# Nanobody variants against ComE operon protein 1

The starting design was a 124-residue nanobody (VHH) modelled against ComE operon protein 1 from Gammaproteobacteria.

Target sequence: MNVRIFFYTLLFVFSIAGSPAMADSPQTGDEIQVTVNVNTASAEELATLLSGVGLSKANAIVMYRDKNGPFESQDELSKVKGIGTATIAKNAQRLRVK

Starting design: QVQLVESGGGLVQPGGSLRLSCVASGFTYDPDYGYLMGWFRQAPGKEREGLSLIFYGFNALTSYSDSVKGRFTISRDNAKNTVYLQMNSLKPEDTAVYYCVALRPEGYKLRAYWGQGTQVTVSS

The two are predicted to dock like this:
């Protein structure tokens, strides 16, 4: 059963399938799904939740959307300096534009 | 490796309060990156339930599940790499093992690191 926790600019989906109880909660494969809206999130939120995006790249995302208007697709993020298709692909399940 | 150690659990009467602590170690602090910390719980025979998350390393934004909103408060002490869960107005239904969690992006995943858990029992 999935548990969702929502932040002001974030969506959470928790998936706890088949973790069989163990006291040594695994450092391994448990995934908690969180989403982030690239048009509303702060640079700090982007730098927390996006793989390969530290504060410098996160600030570049915010500057881009402030100058050019909101992103209309995930792919448009590649127009931000330092963000390529590999970075977008790593984060595709977490990125939202709406 | 990342290690999280919970403390502060125990036996408490209904209506009582407890404060849980979770100390994180093994994180290399990087001022360019944040991560999340938070609390989950699991009652016997039930699925693990998310309770609260807090941003760690940057601004302290928080989130709560509806089941604990207004009764539980998450907070942090950045200097000690510690998060707290203040639990008020405890009910027998709050009886569970409480787990601290840390979340950060690693490759294609948002990876979760779990503590060993601390037992909270709410009973007369």
């Amino acid at each position: 059963m999935n548990v969702r926790i929502f932040f002001y600019t974030l969506l959470f989906v928790f998936s706890i399938a088949g973790s069989p109880a163990m006291a040594d909660s695994p450092q391994t494969g448990d995934e908690i799904q969180v989403t982030v809206n690239v048009n509303t999130a702060s640079a700090e939120e982007l730098a927390t939740l996006l793989s390969g995006v530290g504060l410098s790249k996160a600030n570049a995302i915010v500057m881009y959307r402030d100058k050019n208007g909101p992103f209309e697709s995930q792919d448009e993020l590649s127009k931000v300096k330092g963000i390529g298709t590999a970075t977008i692909a790593k984060n595709a399940q977490r990125l939202r534009v709406k | 490796q990342v290690q999280l150690v919970e403390s502060g659990g125990g036996l408490v009467q209904p209506g009582g309060s407890l404060r849980l602590s979770c100390v994180a170690s093994g994180f290399t602090y990087d001022p360019d990156y944040g991560y999340l910390m938070g609390w989950f719980r699991q009652a016997p025979g039930k699925e693990r339930e998310g309770l609260s998350l807090i941003f760690y390393g940057f601004n302290a934004l928080t989130s709560y599940s509806d089941s604990v909103k207004g009764r539980f408060t998450i907070s942090r002490d950045n200097a000690k790499n510690t998060v707290y869960l203040q639990m008020n107005s405890l009910k027998p239904e709050d009886t569970a093992v409480y787990y601290c969690v840390a979340l950060r992006p690693e490759g294609y995943k948002l990876r979760a690191y779990w503590g060993q858990g601390t037992q909270v029992t709410v009973s007369s």

All structures here were predicted, and the changes in binding were computed from them rather than measured. Numbering is sequential along each chain and follows no antibody scheme.

All three binder loops met the target. CDR1 lay along the target's T48, L49 and V53 to L55. CDR2 covered the helical E44, E45, A47 and T48, along with hydrophobic residues near the target's N terminus. CDR3 reached from the target's S51 to its A89, K90 and R94, and joined framework residues around the target's I32.

## CDR1 and CDR2 at the helix around target T48

The first variant changed F to P at position 58, where the CDR2 phenylalanine had rested against the target's E44 and A47. It ranked lower than the starting design, and no reliable pose emerged. Proline probably gave up the ring's broad contact with the helix, and may also have constrained the loop.

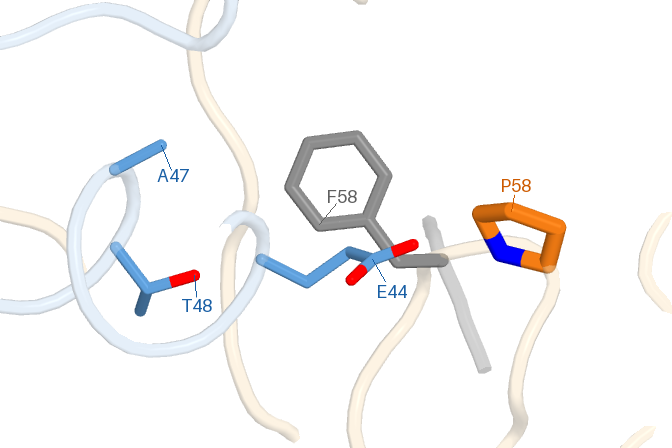
F to P at position 58 near target E44, A47 and T48, with the old side chain gray, the new one orange and the target's residues blue. The close-ups each come from a single predicted structure, whose polar contacts are dashed; a bond that most other predictions lack is treated as absent in the text.

In CDR1, L to H at position 36 replaced a leucine that touched the target's F7, F12, T48 and L49. This variant ranked lower and could not be placed with confidence. A polar imidazole was likely a poor match for such a largely hydrophobic patch.

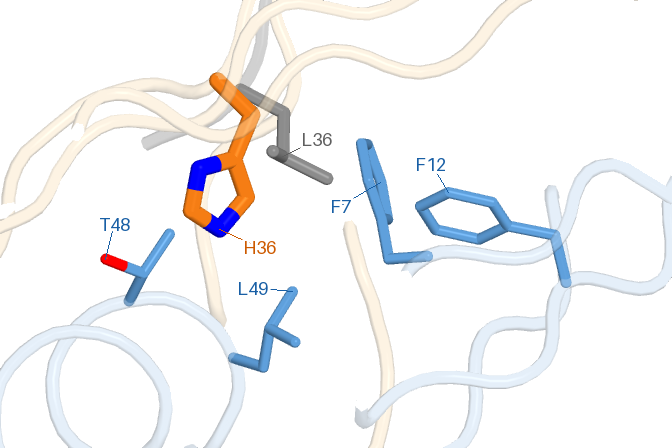
L to H at position 36, laid onto the earlier design's pose, with target F7, F12, T48 and L49.

L to I at position 36 replaced the same leucine, between the same target residues, with its isomer. The variant ranked higher and became the running best. Isoleucine kept the target's T48 and L49 but no longer touched F7 or F12. In the framework, R48 moved from the target's I16 to F14, which the binder's W114 also reached. An aliphatic side chain seemed to suit this site, though the contacts did not clearly explain the gain.

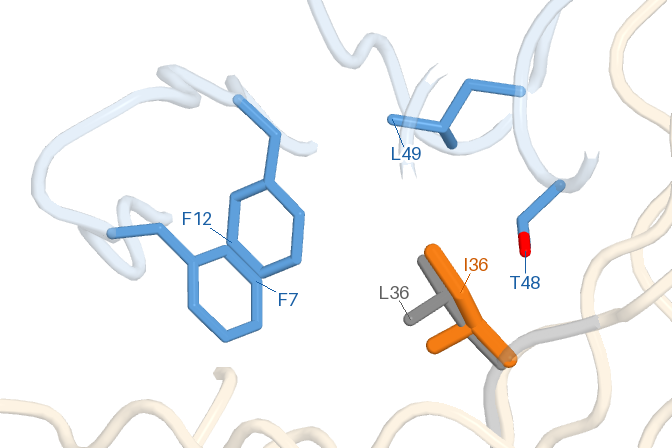
L to I at position 36, with target F7, F12, T48 and L49.

Two CDR1 edits came together, Y to R at position 33 and G to I at position 34. The tyrosine had lain against the target's G54, while the glycine only grazed A47 and T48. The pair ranked far lower, with no dependable pose. Isoleucine may have crowded the helix, or arginine may have replaced the ring poorly, and the two effects could not be separated.

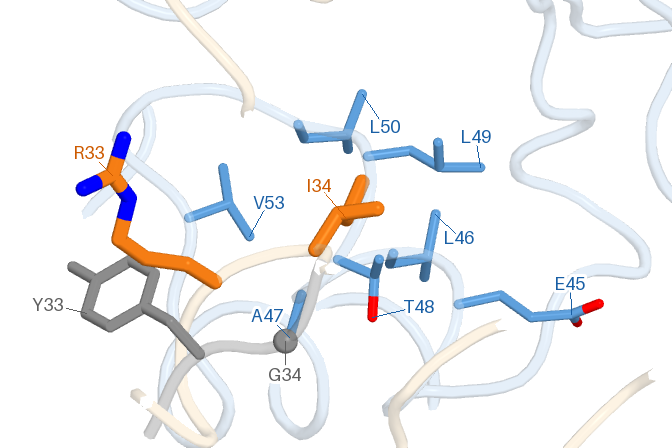
Y to R at position 33 and G to I at position 34, laid onto the earlier design's pose, with target E45 to L50 and V53.

## CDR3 and its neighbours across the interface

L to F at position 103 was paired with L to F at position 110, both in CDR3. L103 had touched the target's I32, while L110 met V34 and R94 and made a backbone hydrogen bond to D30. The result ranked lower, and its placement was uncertain. Both sites stayed hydrophobic, so the size or shape of at least one ring was the likelier problem.

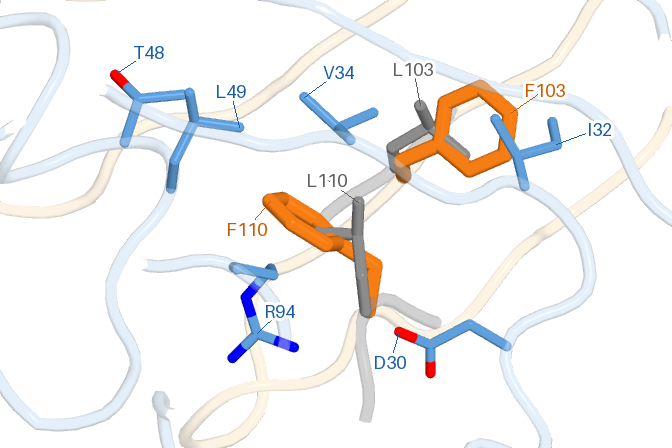
L to F at positions 103 and 110, laid onto the earlier design's pose, with target residues including D30, I32, V34 and R94.

The next variant combined F to I at position 55 with P to A at position 105. F55, in CDR2, had contacted the target's F7, L10, E45 and T48, and P105, in CDR3, had sat along T48 to S51. It ranked lower and gave no trustworthy pose. Alanine may have loosened CDR3 and reduced its contact, or the branched isoleucine may have fitted badly.

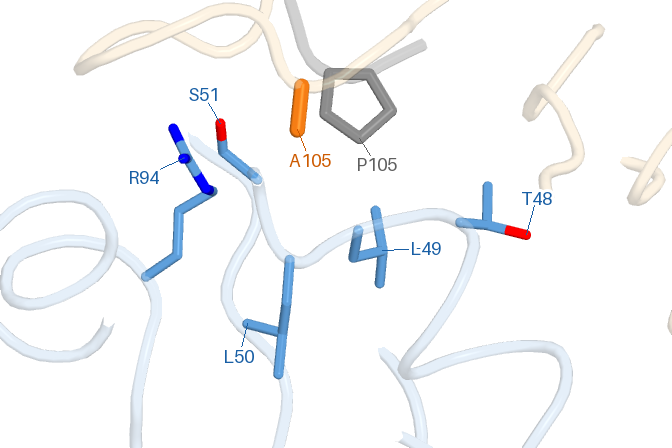
P to A at position 105, with target T48, L49, L50, S51 and R94.

Y to V at position 108 altered a CDR3 residue that leaned on the target's A89 and K90 and formed a backbone hydrogen bond to R94. This single edit ranked far lower, leaving the binding geometry unresolved. Valine was probably too short to cover the surface that alanine and the aliphatic part of lysine offered to a flat ring.

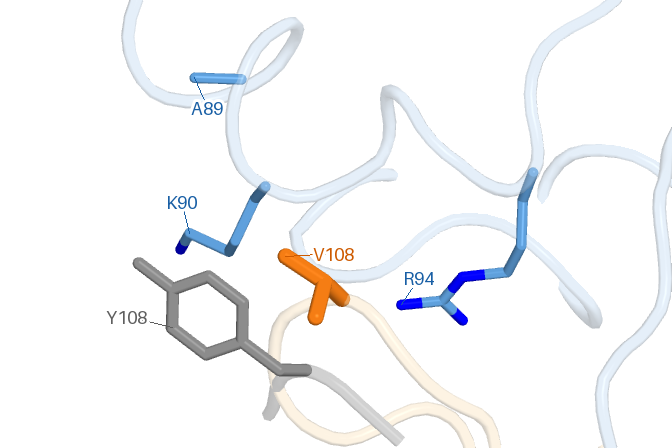
Y to V at position 108, with target A89, K90 and R94.

L to M at position 103 came with L to D at position 110, replacing the leucine on the target's I32 and the one beside D30, V34 and R94. The variant ranked far lower and had no reliable pose. A negative charge next to the target's hydrophobic V34 and acidic D30 was a plausible cause, but methionine could have contributed.

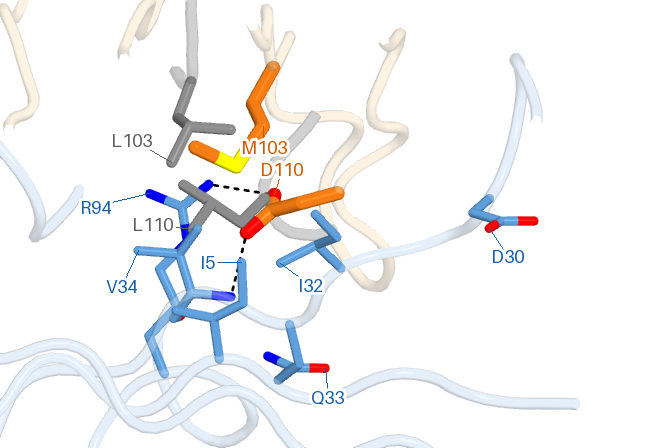
L to M at position 103 and L to D at position 110, with target residues including D30, I32, V34 and R94.

K to R at position 109 exchanged a CDR3 lysine that, in the running best, only brushed the target's D30 and R94. It ranked about the same, so lysine stayed. Arginine lay against D30 and formed a salt bridge with it, while the target's F14 traded the binder's R48 and W114 for L53. A salt bridge open to water often adds little, which may have been the case here.

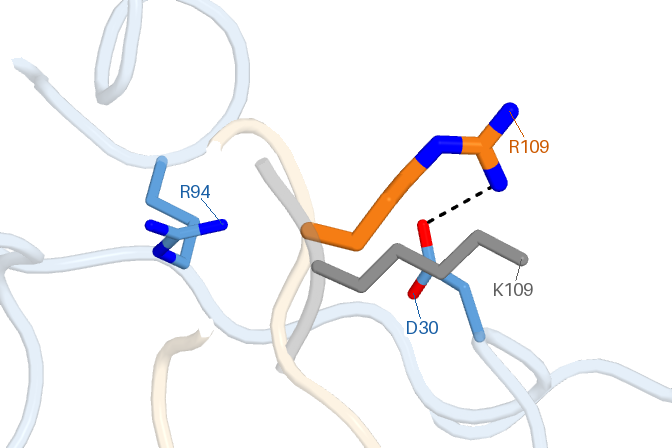
K to R at position 109, with target D30 and R94.

Another variant joined L to S at position 53 with Y to D at position 108. The CDR2 leucine had touched the target's I5 and F12, and the tyrosine had engaged A89, K90 and R94. Together the edits ranked far lower, with no settled pose. Both replaced nonpolar surface with a small polar group. The outcome fitted a need for the ring at 108, without ruling out a cost at 53.

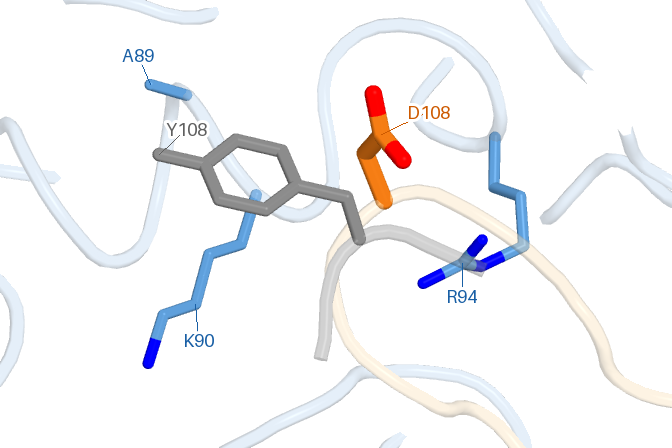
Y to D at position 108, laid onto the earlier design's pose, with target A89, K90 and R94.

Y to F at position 35, in CDR1, was combined with N to F at position 59, in CDR2. The old residues had made only glancing contact with the target's T48 and E44, respectively. This variant ranked far lower, and its position on the target was uncertain. Such light contacts did not explain the drop. The lost hydroxyl or the added ring may have disturbed a loop.

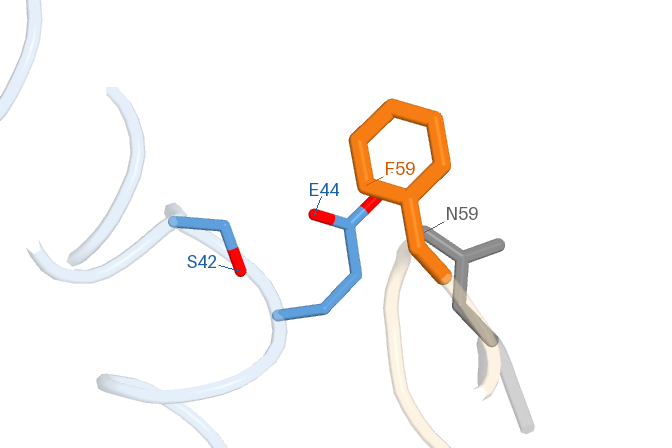
N to F at position 59, laid onto the earlier design's pose, with target S42 and E44.

F to R at position 58 and Y to W at position 108 changed one aromatic residue on the target's E44 and A47 and another at A89, K90 and R94. The combination ranked far lower and yielded no dependable pose. Losing the ring at 58 or enlarging it at 108 could each have been responsible. The running best still carried only the isoleucine edit at 36.

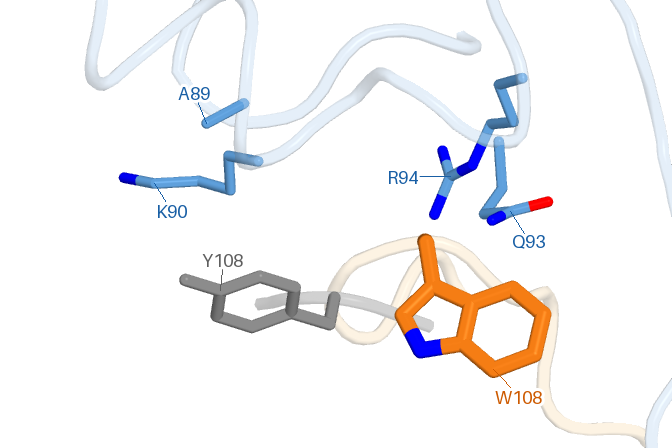
Y to W at position 108, with target A89, K90, Q93 and R94.

## CDR1 and CDR2 along target E44 to L55

I to L at position 36 was made together with F to M at position 55. The isoleucine had touched the target's T48 and L49, and the phenylalanine F7, L10, E45 and T48. This variant ranked higher and became the running best.

L36 kept the target's T48 and L49, while M55 lay on E44, E45 and T48. The binder's G34 gained a hydrogen bond between its backbone and that of the target's A47, and F58 reached the target's L55. Because position 36 was back to leucine, M55 was the only difference from the start and accounted for the gain over that design. Its flexible side chain may have let both loops settle against the helix.

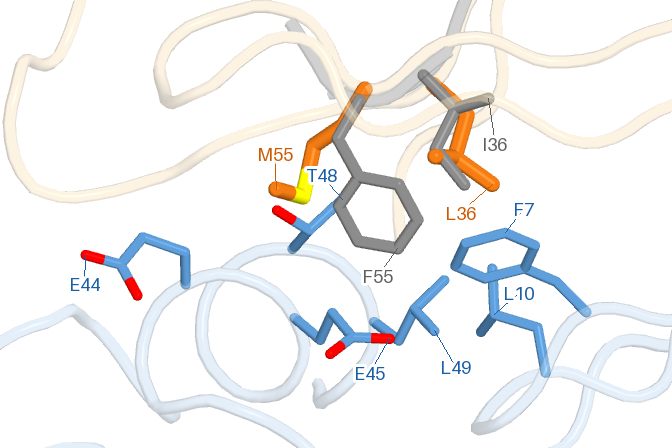
I to L at position 36 and F to M at position 55, with target F7, L10, E44, E45, T48 and L49.

F to R at position 58 was then made alone, replacing a ring that now contacted the target's E44, A47 and L55. It ranked far lower. Arginine only skimmed E44 and L55, and although the binder's N59 gained contact with E44, G34 lost its bond to the target's A47. Despite the nearby negative charge, this site appeared to favor a flat hydrophobic side chain.

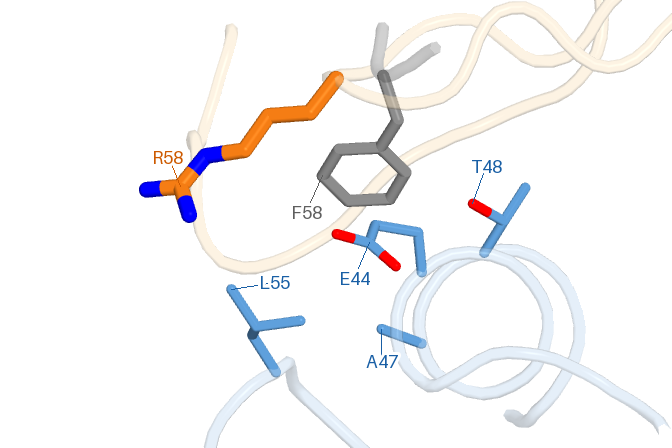
F to R at position 58, with target E44, A47, T48 and L55.

Y to T at position 35 shortened a CDR1 residue that scarcely reached the target's T48. The variant ranked far lower. Threonine made similarly faint contact, but the binder shifted: G34 lost its bond to the target's A47, and L36 left T48 and L49. New contacts from the binder's N59, K109 and A112 did not compensate. The tyrosine probably supported the loop shape that positioned its neighbours.

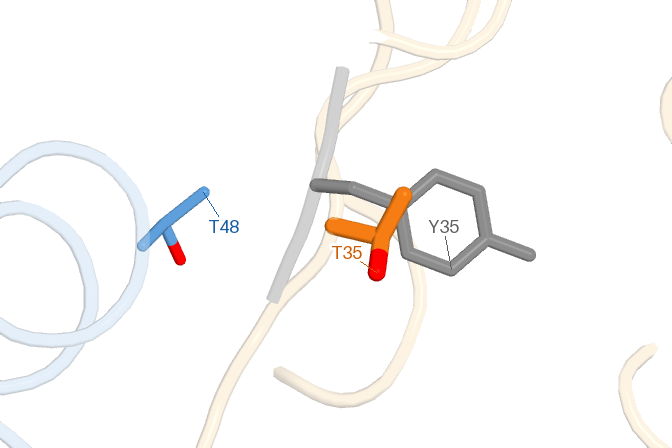
Y to T at position 35, with target T48.

D to T at position 32 changed a CDR1 residue whose main chain was hydrogen-bonded to the main chain of the target's L55. It ranked far lower than the running best. That bond survived, but the one between the binder's G34 and the target's A47 disappeared. Aspartate may have helped to hold CDR1 in shape, even though its contact with the target ran through the backbone.

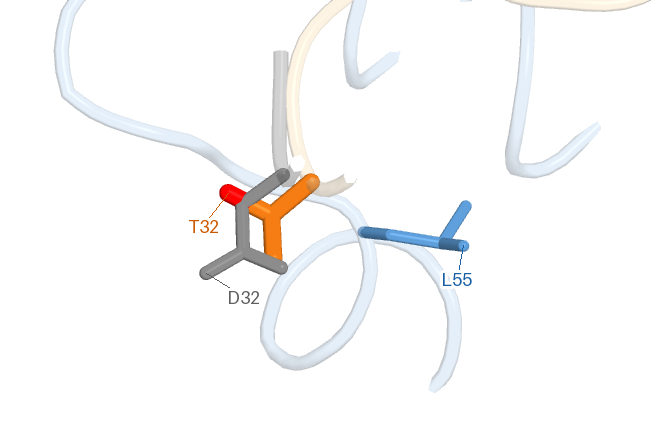
D to T at position 32, with target L55.

## The margins of CDR2 and CDR3

Y to M at position 56 replaced a CDR2 tyrosine that had no consistent contact with the target. The variant ranked far higher and became the running best. Methionine made no lasting contact either, but the pose shifted. The binder's L110 regained its backbone hydrogen bond to the target's D30 and its contact with R94, and framework W114 formed a hydrogen bond to the target's E31. The benefit was probably indirect, through the seating of the whole binder, and local contacts did not explain it.

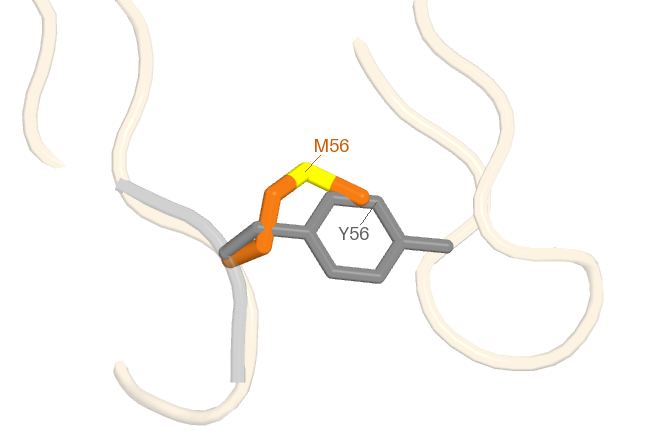
Y to M at position 56, with the old binder laid onto the new pose and no target residue close enough to be drawn.

K to Q at position 109 removed the charge from a CDR3 residue in marginal contact with the target's G29, D30 and R94. Its rank was essentially unchanged, and the edit was not kept. Glutamine made only slight contact with D30 and R94. Taken with the arginine variant, this suggested that the position contributed little and did not need a positive charge.

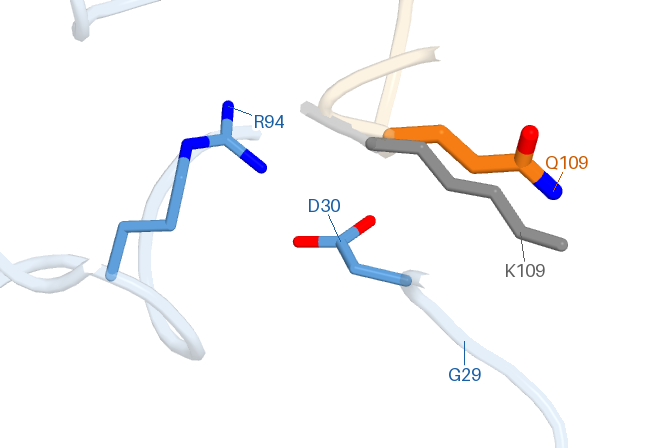
K to Q at position 109, with target G29, D30 and R94.

## The whole interface

The best design overall carried F to M at position 55 and Y to M at position 56. It ranked far higher than the start, and its interface was predicted with confidence.

Final design: QVQLVESGGGLVQPGGSLRLSCVASGFTYDPDYGYLMGWFRQAPGKEREGLSLIMMGFNALTSYSDSVKGRFTISRDNAKNTVYLQMNSLKPEDTAVYYCVALRPEGYKLRAYWGQGTQVTVSS

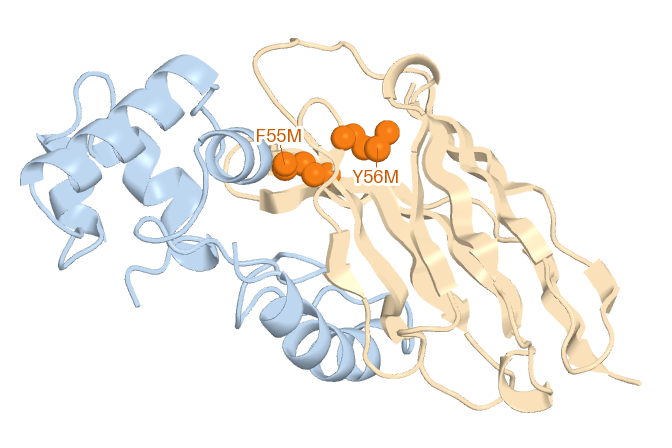
The whole final complex, with the target pale blue, the binder pale orange and the side chains that differ from the start as orange spheres.

The predictions favored close coverage of the target from E44 to L55. On the binder, that meant an aliphatic residue at 36, flexible methionine at 55 and phenylalanine at 58. They also favored keeping D32 and Y35, apparently to support CDR1. The backbone bond from binder G34 to target A47 was lost in several variants that ranked far lower, which made it a useful sign of a well-seated loop. Methionine was preferred to tyrosine at 56 despite making no steady contact.

In CDR3, the predictions favored tyrosine at 108, against the target's A89 and K90. Binder L103, P105 and L110 also lay in the interface and seemed worth keeping, as did Y33 and G34 in CDR1, although all of these were edited only in pairs. Position 109 accepted lysine, arginine or glutamine.

The predictions disfavored histidine at 36, proline or arginine at 58, threonine at 32 or 35, and valine at 108. Paired edits also cautioned against putting small polar or charged residues at the hydrophobic contacts, or rings in place of both CDR3 leucines.